# Designing a minibinder against a bacterial universal stress protein

An arginine near the end of the target chain is the only charged side chain in this binding site. It sits on a strand of a bacterial universal stress protein, beside a largely nonpolar surface of helices and loops. All structures and outcomes here are computed: each verdict comes from a modelled complex, with no experiment behind it.

Target sequence: MYKDILLAVDLAHENTQSNAVASAVAFAQQFDARLHLITVVPDFGMSIVGGFFPPDYEKKVLEKAKNDLHSFSGKAIPEGLAVQHIVGHGAAYREILRYAEETKCDLIVMASHRPEVSDHLIGPNTMKVVGHANCSVLVVRS

Starting binder, 70 residues: VIEDDDDDVSVSAEVKKSKGKKRLEFTLSGDDGDDDKRFIMYAPPTDDDEDLIIIKAAKKVLKIFKDSHQ

Computed backbone of the complex, before any changes:
């Protein structure tokens, strides 16, 4: 059924991702699926304070994010799974949707971002992914 | 609403149309009555046979998830 599963993780809040990661791993193991692990680096804020970032600064930030994602993956994902690592840049929901389509994923796994607000609330990026995705979306609550 | 009476796993599915998607909610019931895990799947339009396959697969995954947490 599932062959390619996209798991979106927020590396700034690793402790809130454990249930979503565990669920994605379990689905990948059950269906012998390839796991596509994505994190999205937000656009650099506007240079409101007048700062200037040289062009290679973005490249260095993206390389650090890739290294951090590989480190997270080594801690969180069992060695028996096929894993691809993806670093997106821009709006999280757009990058998740774009890479899900490019890699032909048939399942996207995401955590709920607002567990403290109420039992049934889902964060804005997750809601946008659910609304626009052409594949199944699994939303895992903390 | 689709329901499975398995003692270790409580599965309920509510079909809701949202941009042509089905919403299925899965709850894992523990022995102590504490629901540790809950997830919601938003699936594309599927026929009833495909829905049963998804529910069966989600139940298997939830049982594995429960066992790995003990």
């Amino acid at each position: 059924m599932y062959k390619d599963i996209l798991l979106a993780v927020d590396l700034a809040h690793e402790n809130t991702q454990s249930n979503a990661v565990a669920s994605a791993v379990a689905f990948a193991q059950q269906f012998d699926a390839r796991l596509h692990l994505i994190t999205v680096v937000p656009d650099f804020g506007m240079s409101i304070v007048g700062g200037f970032f040289p062009p290679d600064y973005e490249k260095k930030v993206l390389e650090k994010a890739k290294n951090d994602l590989h480190s997270f993956s080594g801690k969180a994902i069992p060695e028996g799974l096929a894993v691809q690592h993806i670093v997106g840049h821009g709006a999280a929901y757009r990058e998740i949707l774009r890479y899900a389509e490019e890699t032909k994923c048939d399942l996207i796994v995401m955590a709920s971002h607002r567990p403290e607000v109420s039992d049934h609330l889902i964060g804005p990026n997750t809601m946008k992914v659910v609304g626009h995705a052409n594949c199944s979306v699994l939303v895992v609550r903390s | 609403v689709i329901e499975d009476d398995d003692d270790d796993v409580s599965v309920s599915a509510e079909v809701k149309k949202s941009k042509g998607k089905k919403r299925l909610e899965f709850t894992l019931s523990g022995d102590d009555g504490d629901d540790d895990k809950r997830f919601i799947m938003y699936a594309p339009p599927t026929d009833d046979d495909e829905d049963l396959i998804i529910i069966k697969a989600a139940k298997k995954v939830l049982k594995i998830f429960k066992d790995s947490h003990q």

Initially, the binder's third strand pairs backbone to backbone with the target's Val137, Val139 and Arg141, while the binder's helix lies across target residues including Met1, Phe27 and Phe31. Each variant mutates the running best and is compared with it.

## F39E, Y42K, I53L and F65I

On the binder's third strand, Phe39 rests against target Leu138 and Val140, and Tyr42 against Val130 and Val139. From the helix, Ile53 meets target Met1 and Phe65 meets Ala22. Does binding get worse or better with this variant?

Result: Far worse, most likely. No reliable pose emerges. Putting charges against nonpolar patches is a plausible cause, though the helix mutations may contribute.

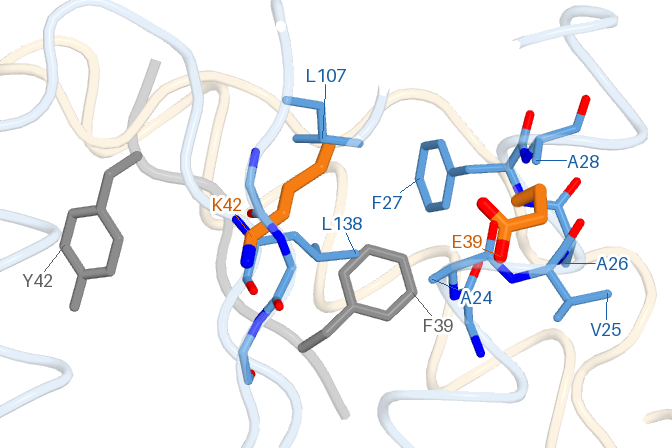
Y42K and F39E overlaid on the earlier pose near target Phe27, Leu107 and Leu138, with old side chains gray, new ones orange and target residues blue. Here and below, any dashes link polar atoms that lie close in one sampled model; a bond that most other predictions lack is treated as absent in the text.

## Y42M

Besides covering target Val130 and Val139, the binder's Tyr42 forms backbone hydrogen bonding with Val137. What does Y42M do to binding?

Result: It weakens predicted binding, and the pose becomes uncertain. Methionine is nonpolar and keeps the same backbone, which suggests that the broad, rigid ring itself matters.

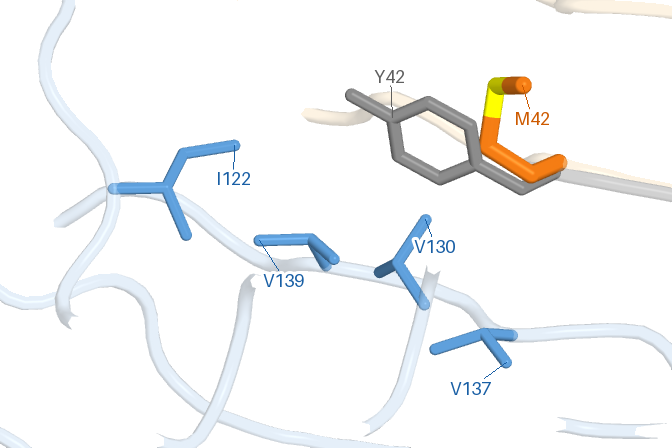
Y42M beside target Val130, Val137 and Val139.

## A13I and I40T

Ala13, on the binder's first strand, has no lasting target contact. Ile40, on the third, pairs through its backbone with target Val139. Is this pair of mutations an upgrade?

Result: Yes, a predicted upgrade, and it becomes the running best. Ile13 stays off the target and Thr40 keeps the pairing. Both are beta-branched residues that suit strands, but the contacts do not explain the gain.

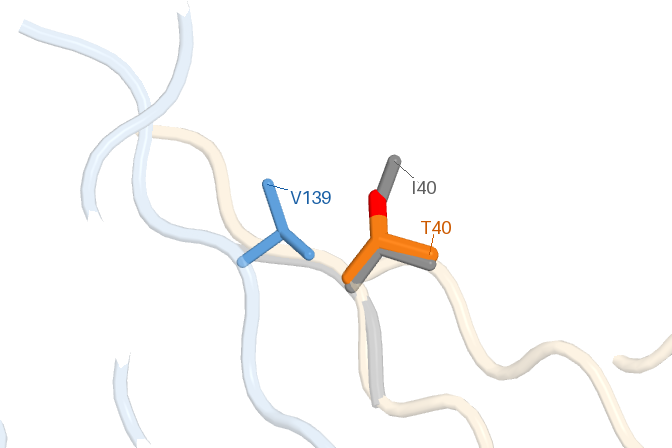
I40T beside target Val139.

## K37F, F39Y and E50A

The binder's strand residue Lys37 grazes target Asn19, and its helix residue Glu50 grazes Met1. Phe39 now nestles among target Phe27, Leu138 and Val140. Would these mutations leave the binder binding any differently?

Result: Yes, far more weakly in the prediction, with no dependable pose. Tyrosine's hydroxyl may fit poorly in that greasy pocket, but its effect cannot be separated from the others.

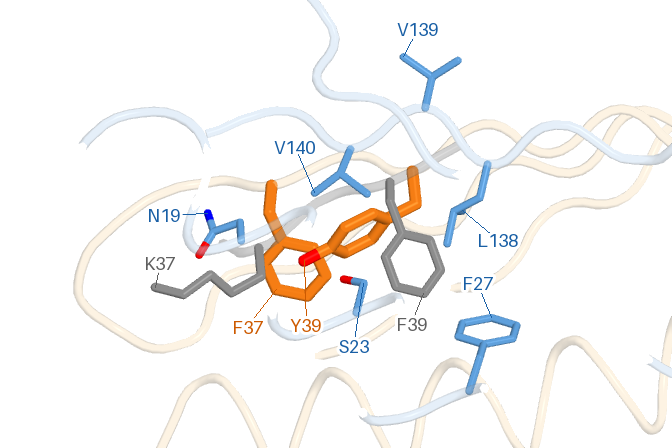
F39Y and K37F near target Asn19, Phe27, Leu138 and Val140.

## A58E and I64L

In the binder's helix, Ala58 just brushes target Phe27, and Ile64 brushes Ala26. How would you characterise the effect of these mutations?

Result: Strongly unfavourable: predicted binding suffers and the placement is unreliable. Glutamate may bring too much bulk and charge next to the target's ring, although I64L could share the blame.

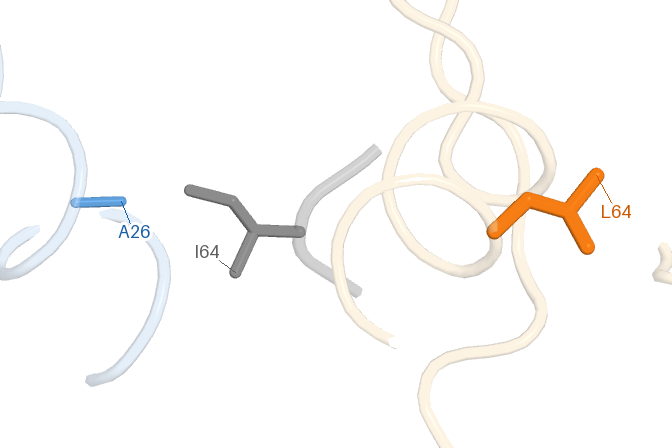
I64L overlaid on the earlier pose beside target Ala26.

## K21Q and K60Y

From a binder loop, Lys21 hydrogen-bonds to the backbone of target Val130 and Ala133. Lys60, in the helix, leans on target Gln30. Does this variant make binding worse or better?

Result: Much worse, most likely, and the model finds no convincing pose. Lysine's positive tip suits the exposed carbonyls at a helix end, and shorter, neutral glutamine may serve them poorly. K60Y is not tested alone.

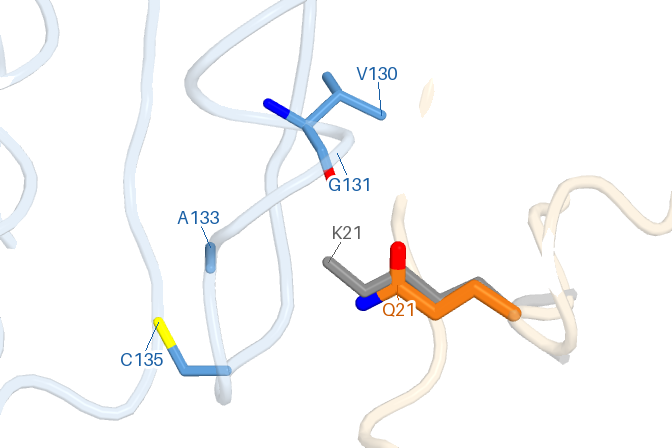
K21Q overlaid on the earlier pose near target Val130, Gly131 and Ala133.

## A43V

Ala43, on the binder's third strand, makes only glancing contact with target Ser136. What does A43V do to binding?

Result: It strengthens predicted binding and is carried forward. Val43 still only skims Ser136. Elsewhere, binder Lys21 settles against target Ala133 and Ile53 against Phe31, while Met41 leaves target Leu107. Valine favours strands more than alanine does, so it may steady the pairing edge.

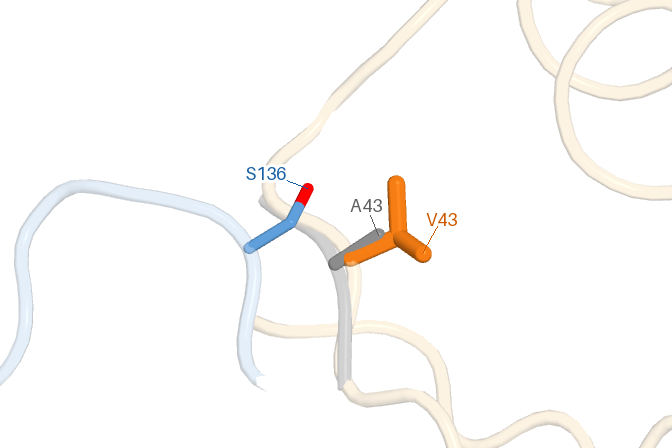
A43V beside target Ser136.

## T40I and K60S

In the running best, Thr40 pairs with target Val139 and also hydrogen-bonds to Arg141. The binder's Lys60 still lies against target Gln30. Is this variant an upgrade?

Result: No, more of a sidegrade in the prediction, so the running best stays. Ile40 keeps the pairing but loses the Arg141 bond, as does binder Arg38. Ser60 meets target Ala26 and Phe27, and the helix gains contacts with target Met1, Tyr2 and Phe31. Gains along the helix may offset losses along the strand.

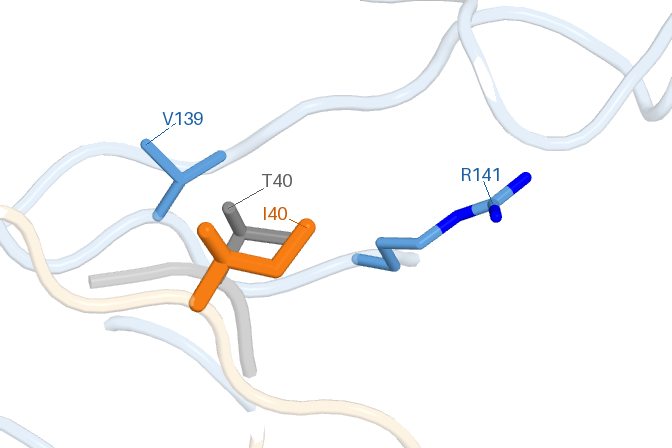
T40I beside target Val139 and Arg141.

## F39P, I53T and K60R

The binder's Phe39 sits against target Ser23, Leu138 and Val140. In the helix, Ile53 covers target Met1 and Phe31, and Lys60 meets Gln30. Would this variant bind any differently from the running best?

Result: Yes, it is expected to bind far more weakly, and no trustworthy pose appears. Proline probably distorts the pairing strand, while threonine offers less nonpolar surface. Neither effect is isolated.

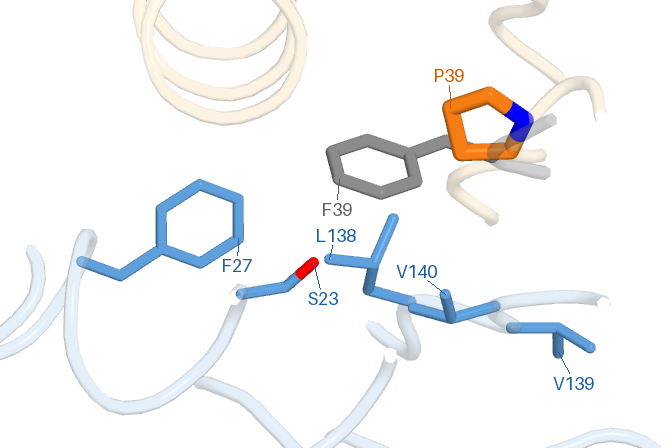
F39P near target Ser23, Phe27, Leu138 and Val140.

## E25Q, Y42R, V43I and I53E

Glu25, on the binder's second strand, forms a salt bridge with target Arg141. Tyr42 covers target Val130 and Val139, Val43 skims Ser136, and Ile53 lies on Met1 and Phe31. How do these mutations affect binding?

Result: Very unfavourably: modelled binding suffers and the pose is unresolved. The variant removes a salt bridge and puts charges on nonpolar patches, any of which could hurt.

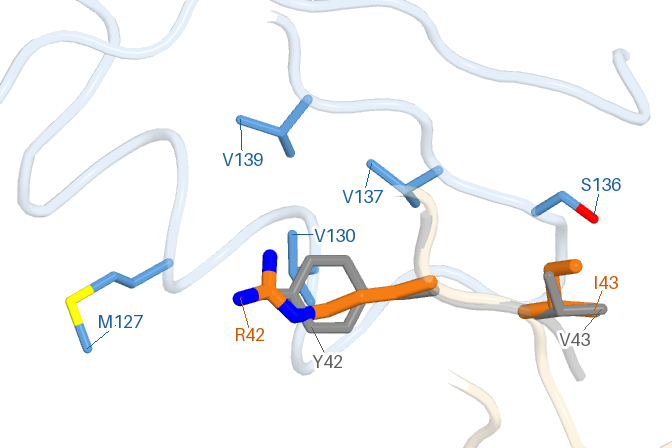
Y42R and V43I near target Val130, Ser136, Val137 and Val139.

## K19R

The binder's loop residue Lys19 rests on target Gly131. Does binding get worse or better with K19R?

Result: Most likely neither, and the mutation is not kept. Arg19 lightly touches target Val130 and Gly131, while binder Lys21 stops packing against Ala133. This peripheral position seems to accept either long, positive side chain.

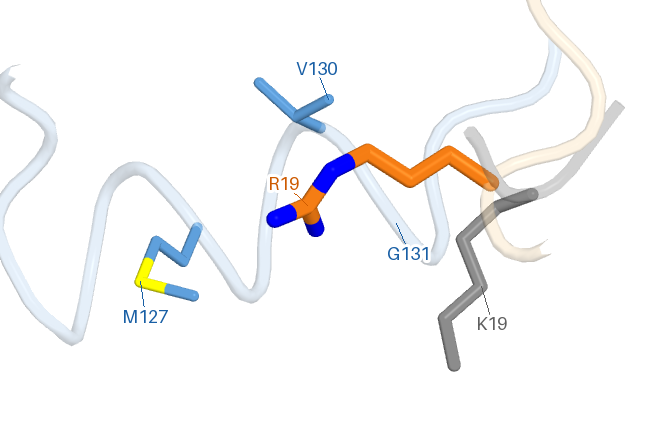
K19R near target Met127, Val130 and Gly131.

## K16Y, L52R and F65L

Neither Lys16, in a binder loop, nor Leu52, in the helix, holds a steady target contact. Phe65, further along the helix, spans target Asn19, Ala22 and Ser23. What does this variant do to binding?

Result: It strengthens computed binding and becomes the running best. Tyr16 now lies on target Val130, Arg52 stays clear of the target, and Leu65 keeps just Asn19. Binder Lys19 and Lys21 lose their packing on target Gly131 and Ala133. The new ring on a nonpolar patch could explain the gain, but the mutations arrive together.

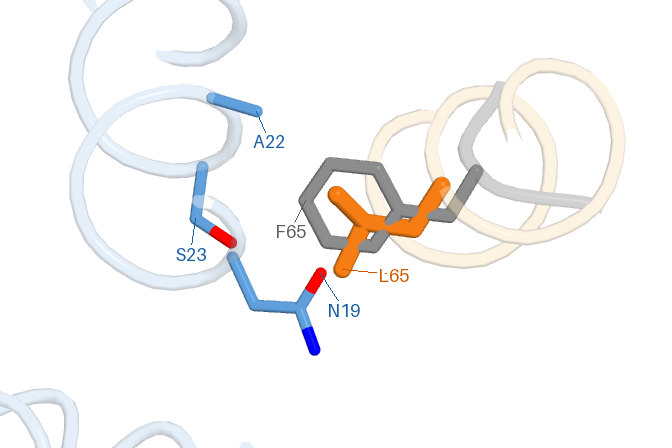
F65L near target Asn19, Ala22 and Ser23.

## Y16E and A58H

The binder's Tyr16 covers target Val130, and its Ala58 lies just within reach of Phe27. Is this variant an upgrade?

Result: No, a predicted downgrade. Glu16 has no stable contact. His58 presses on target Phe27 and Leu138, while binder Phe39 loses Leu138 and Met41 loses Tyr2 and Phe27. Binder Lys19, Lys21 and Lys37 pick up peripheral contacts, apparently too little to compensate. Histidine may crowd its neighbours, and losing the tyrosine may add to the cost.

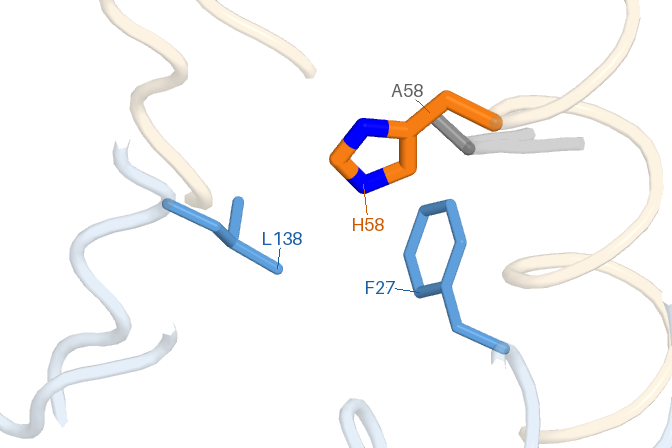
A58H beside target Phe27 and Leu138.

## V43I, E50L, I54L and H69K

The binder's Val43 grazes target Ser136. In the helix, Glu50 meets target Met1, and Ile54 meets Met1 and Tyr2. His69, in the tail, has no regular contact. Would these mutations change how the binder binds?

Result: Yes, it is predicted to bind far more weakly, without a settled pose. The earlier contacts offer no clear cause. V43I appears in another poor variant too, but never alone.

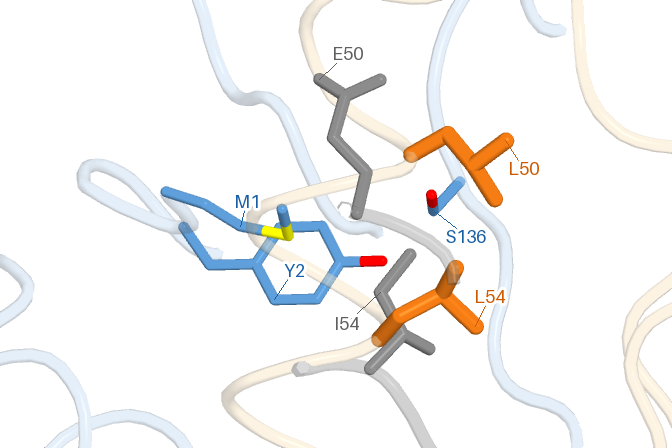
I54L and E50L overlaid on the earlier pose near target Met1, Tyr2 and Ser136.

## K21Q and A58I

The binder's Lys21 still bonds to the backbone of target Val130 and Ala133, and Ala58 sits at the edge of Phe27. How would you characterise this variant's effect?

Result: Highly unfavourable: predicted binding suffers and the binder cannot be placed with confidence. Every variant with K21Q or a larger residue at 58 fares worse. Lost hydrogen bonding and crowding are both plausible, though neither is tested singly.

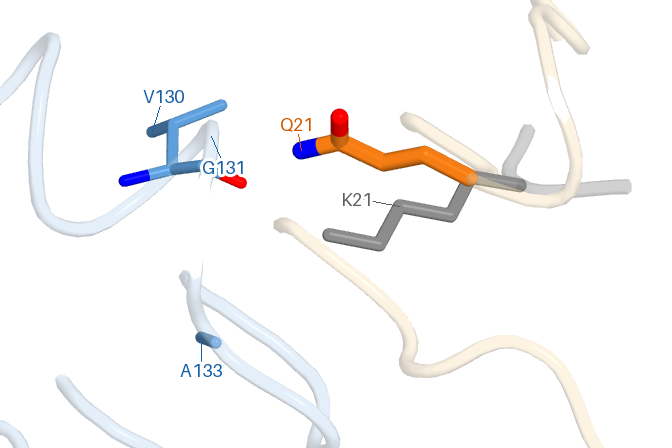
K21Q overlaid on the earlier pose near target Val130, Gly131 and Ala133.

## D35S, D36K, F39I and S68L

The binder's loop residues Asp35, Asp36 and Ser68 have no persistent target contacts, while Phe39 lies against target Leu138 and Val140. Is binding worse or better with this variant?

Result: Better, most likely, and these mutations join the running best. Ile39 keeps the same partners, Leu68 brushes target Asn19 and Ala22, and Ser35 and Lys36 remain off the target. Binder Val61 loses target Ala26. Isoleucine is nonpolar and suits strands, and the loop now has fewer clustered negative charges, so either could help.

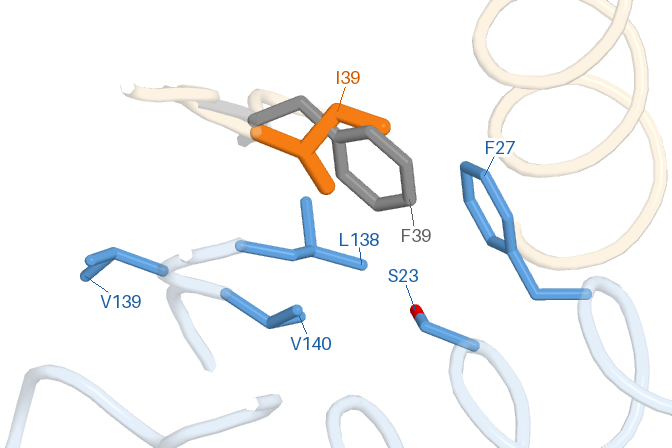
F39I near target Phe27, Leu138 and Val140.

## D6E

Asp6 sits in an acidic loop near the binder's start, without steady target contact. What does D6E do to binding?

Result: It greatly weakens predicted binding, leaving no credible pose. The contacts do not explain such a large response to a small, charge-preserving mutation.

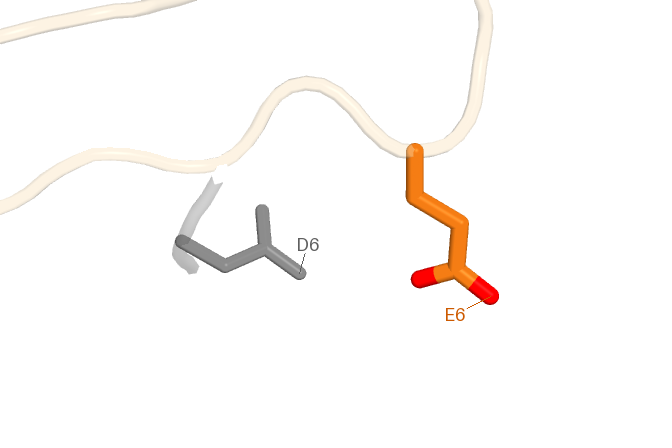
D6E overlaid on the earlier pose, with no target residue near enough to be drawn.

## The overall best

The best design carries A13I, K16Y, D35S, D36K, F39I, I40T, A43V, L52R, F65L and S68L. It is predicted to bind far better than the start, with a confidently modelled interface.

Final sequence: VIEDDDDDVSVSIEVYKSKGKKRLEFTLSGDDGDSKKRITMYVPPTDDDEDRIIIKAAKKVLKILKDLHQ

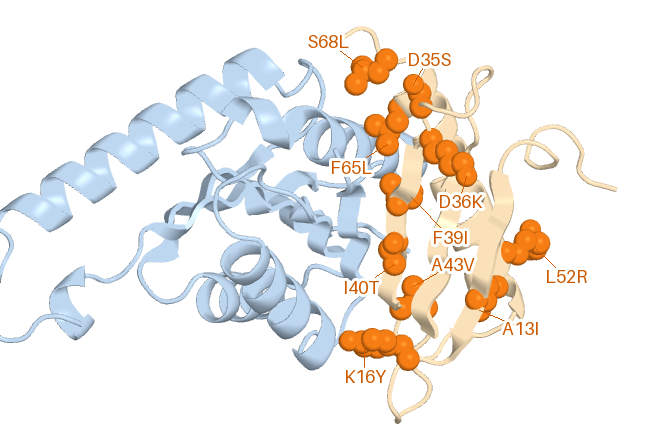
The final complex, with the target pale blue, the binder pale orange and side chains that differ from the start as orange spheres.

## What does this target want from a binder?

The predictions favour a strand that pairs with target Val137 and Val139, using binder Tyr42 and a beta-branched threonine or isoleucine at 40. Along that strand, they favour nonpolar Ile39 against target Leu138 and Val140, Met41 against Tyr2, Phe27 and Leu138, and valine over alanine at 43. Target Val130 suits the rings of binder Tyr42 and Tyr16, while binder Lys21 offers a positive hydrogen-bond donor to the backbone of target Ala133.

On the binder's helix, they favour nonpolar Ile53, Ile54, Ala57 and Val61 over target Met1, Tyr2, Phe27 and Phe31, with a small residue at 58.

They disfavour replacing binder Tyr42 and, for unexplained reasons, D6E. On the weaker evidence of combined mutations, they also argue against charge or proline at 39, polar residues at 53, bulk at 58 and glutamine at 21.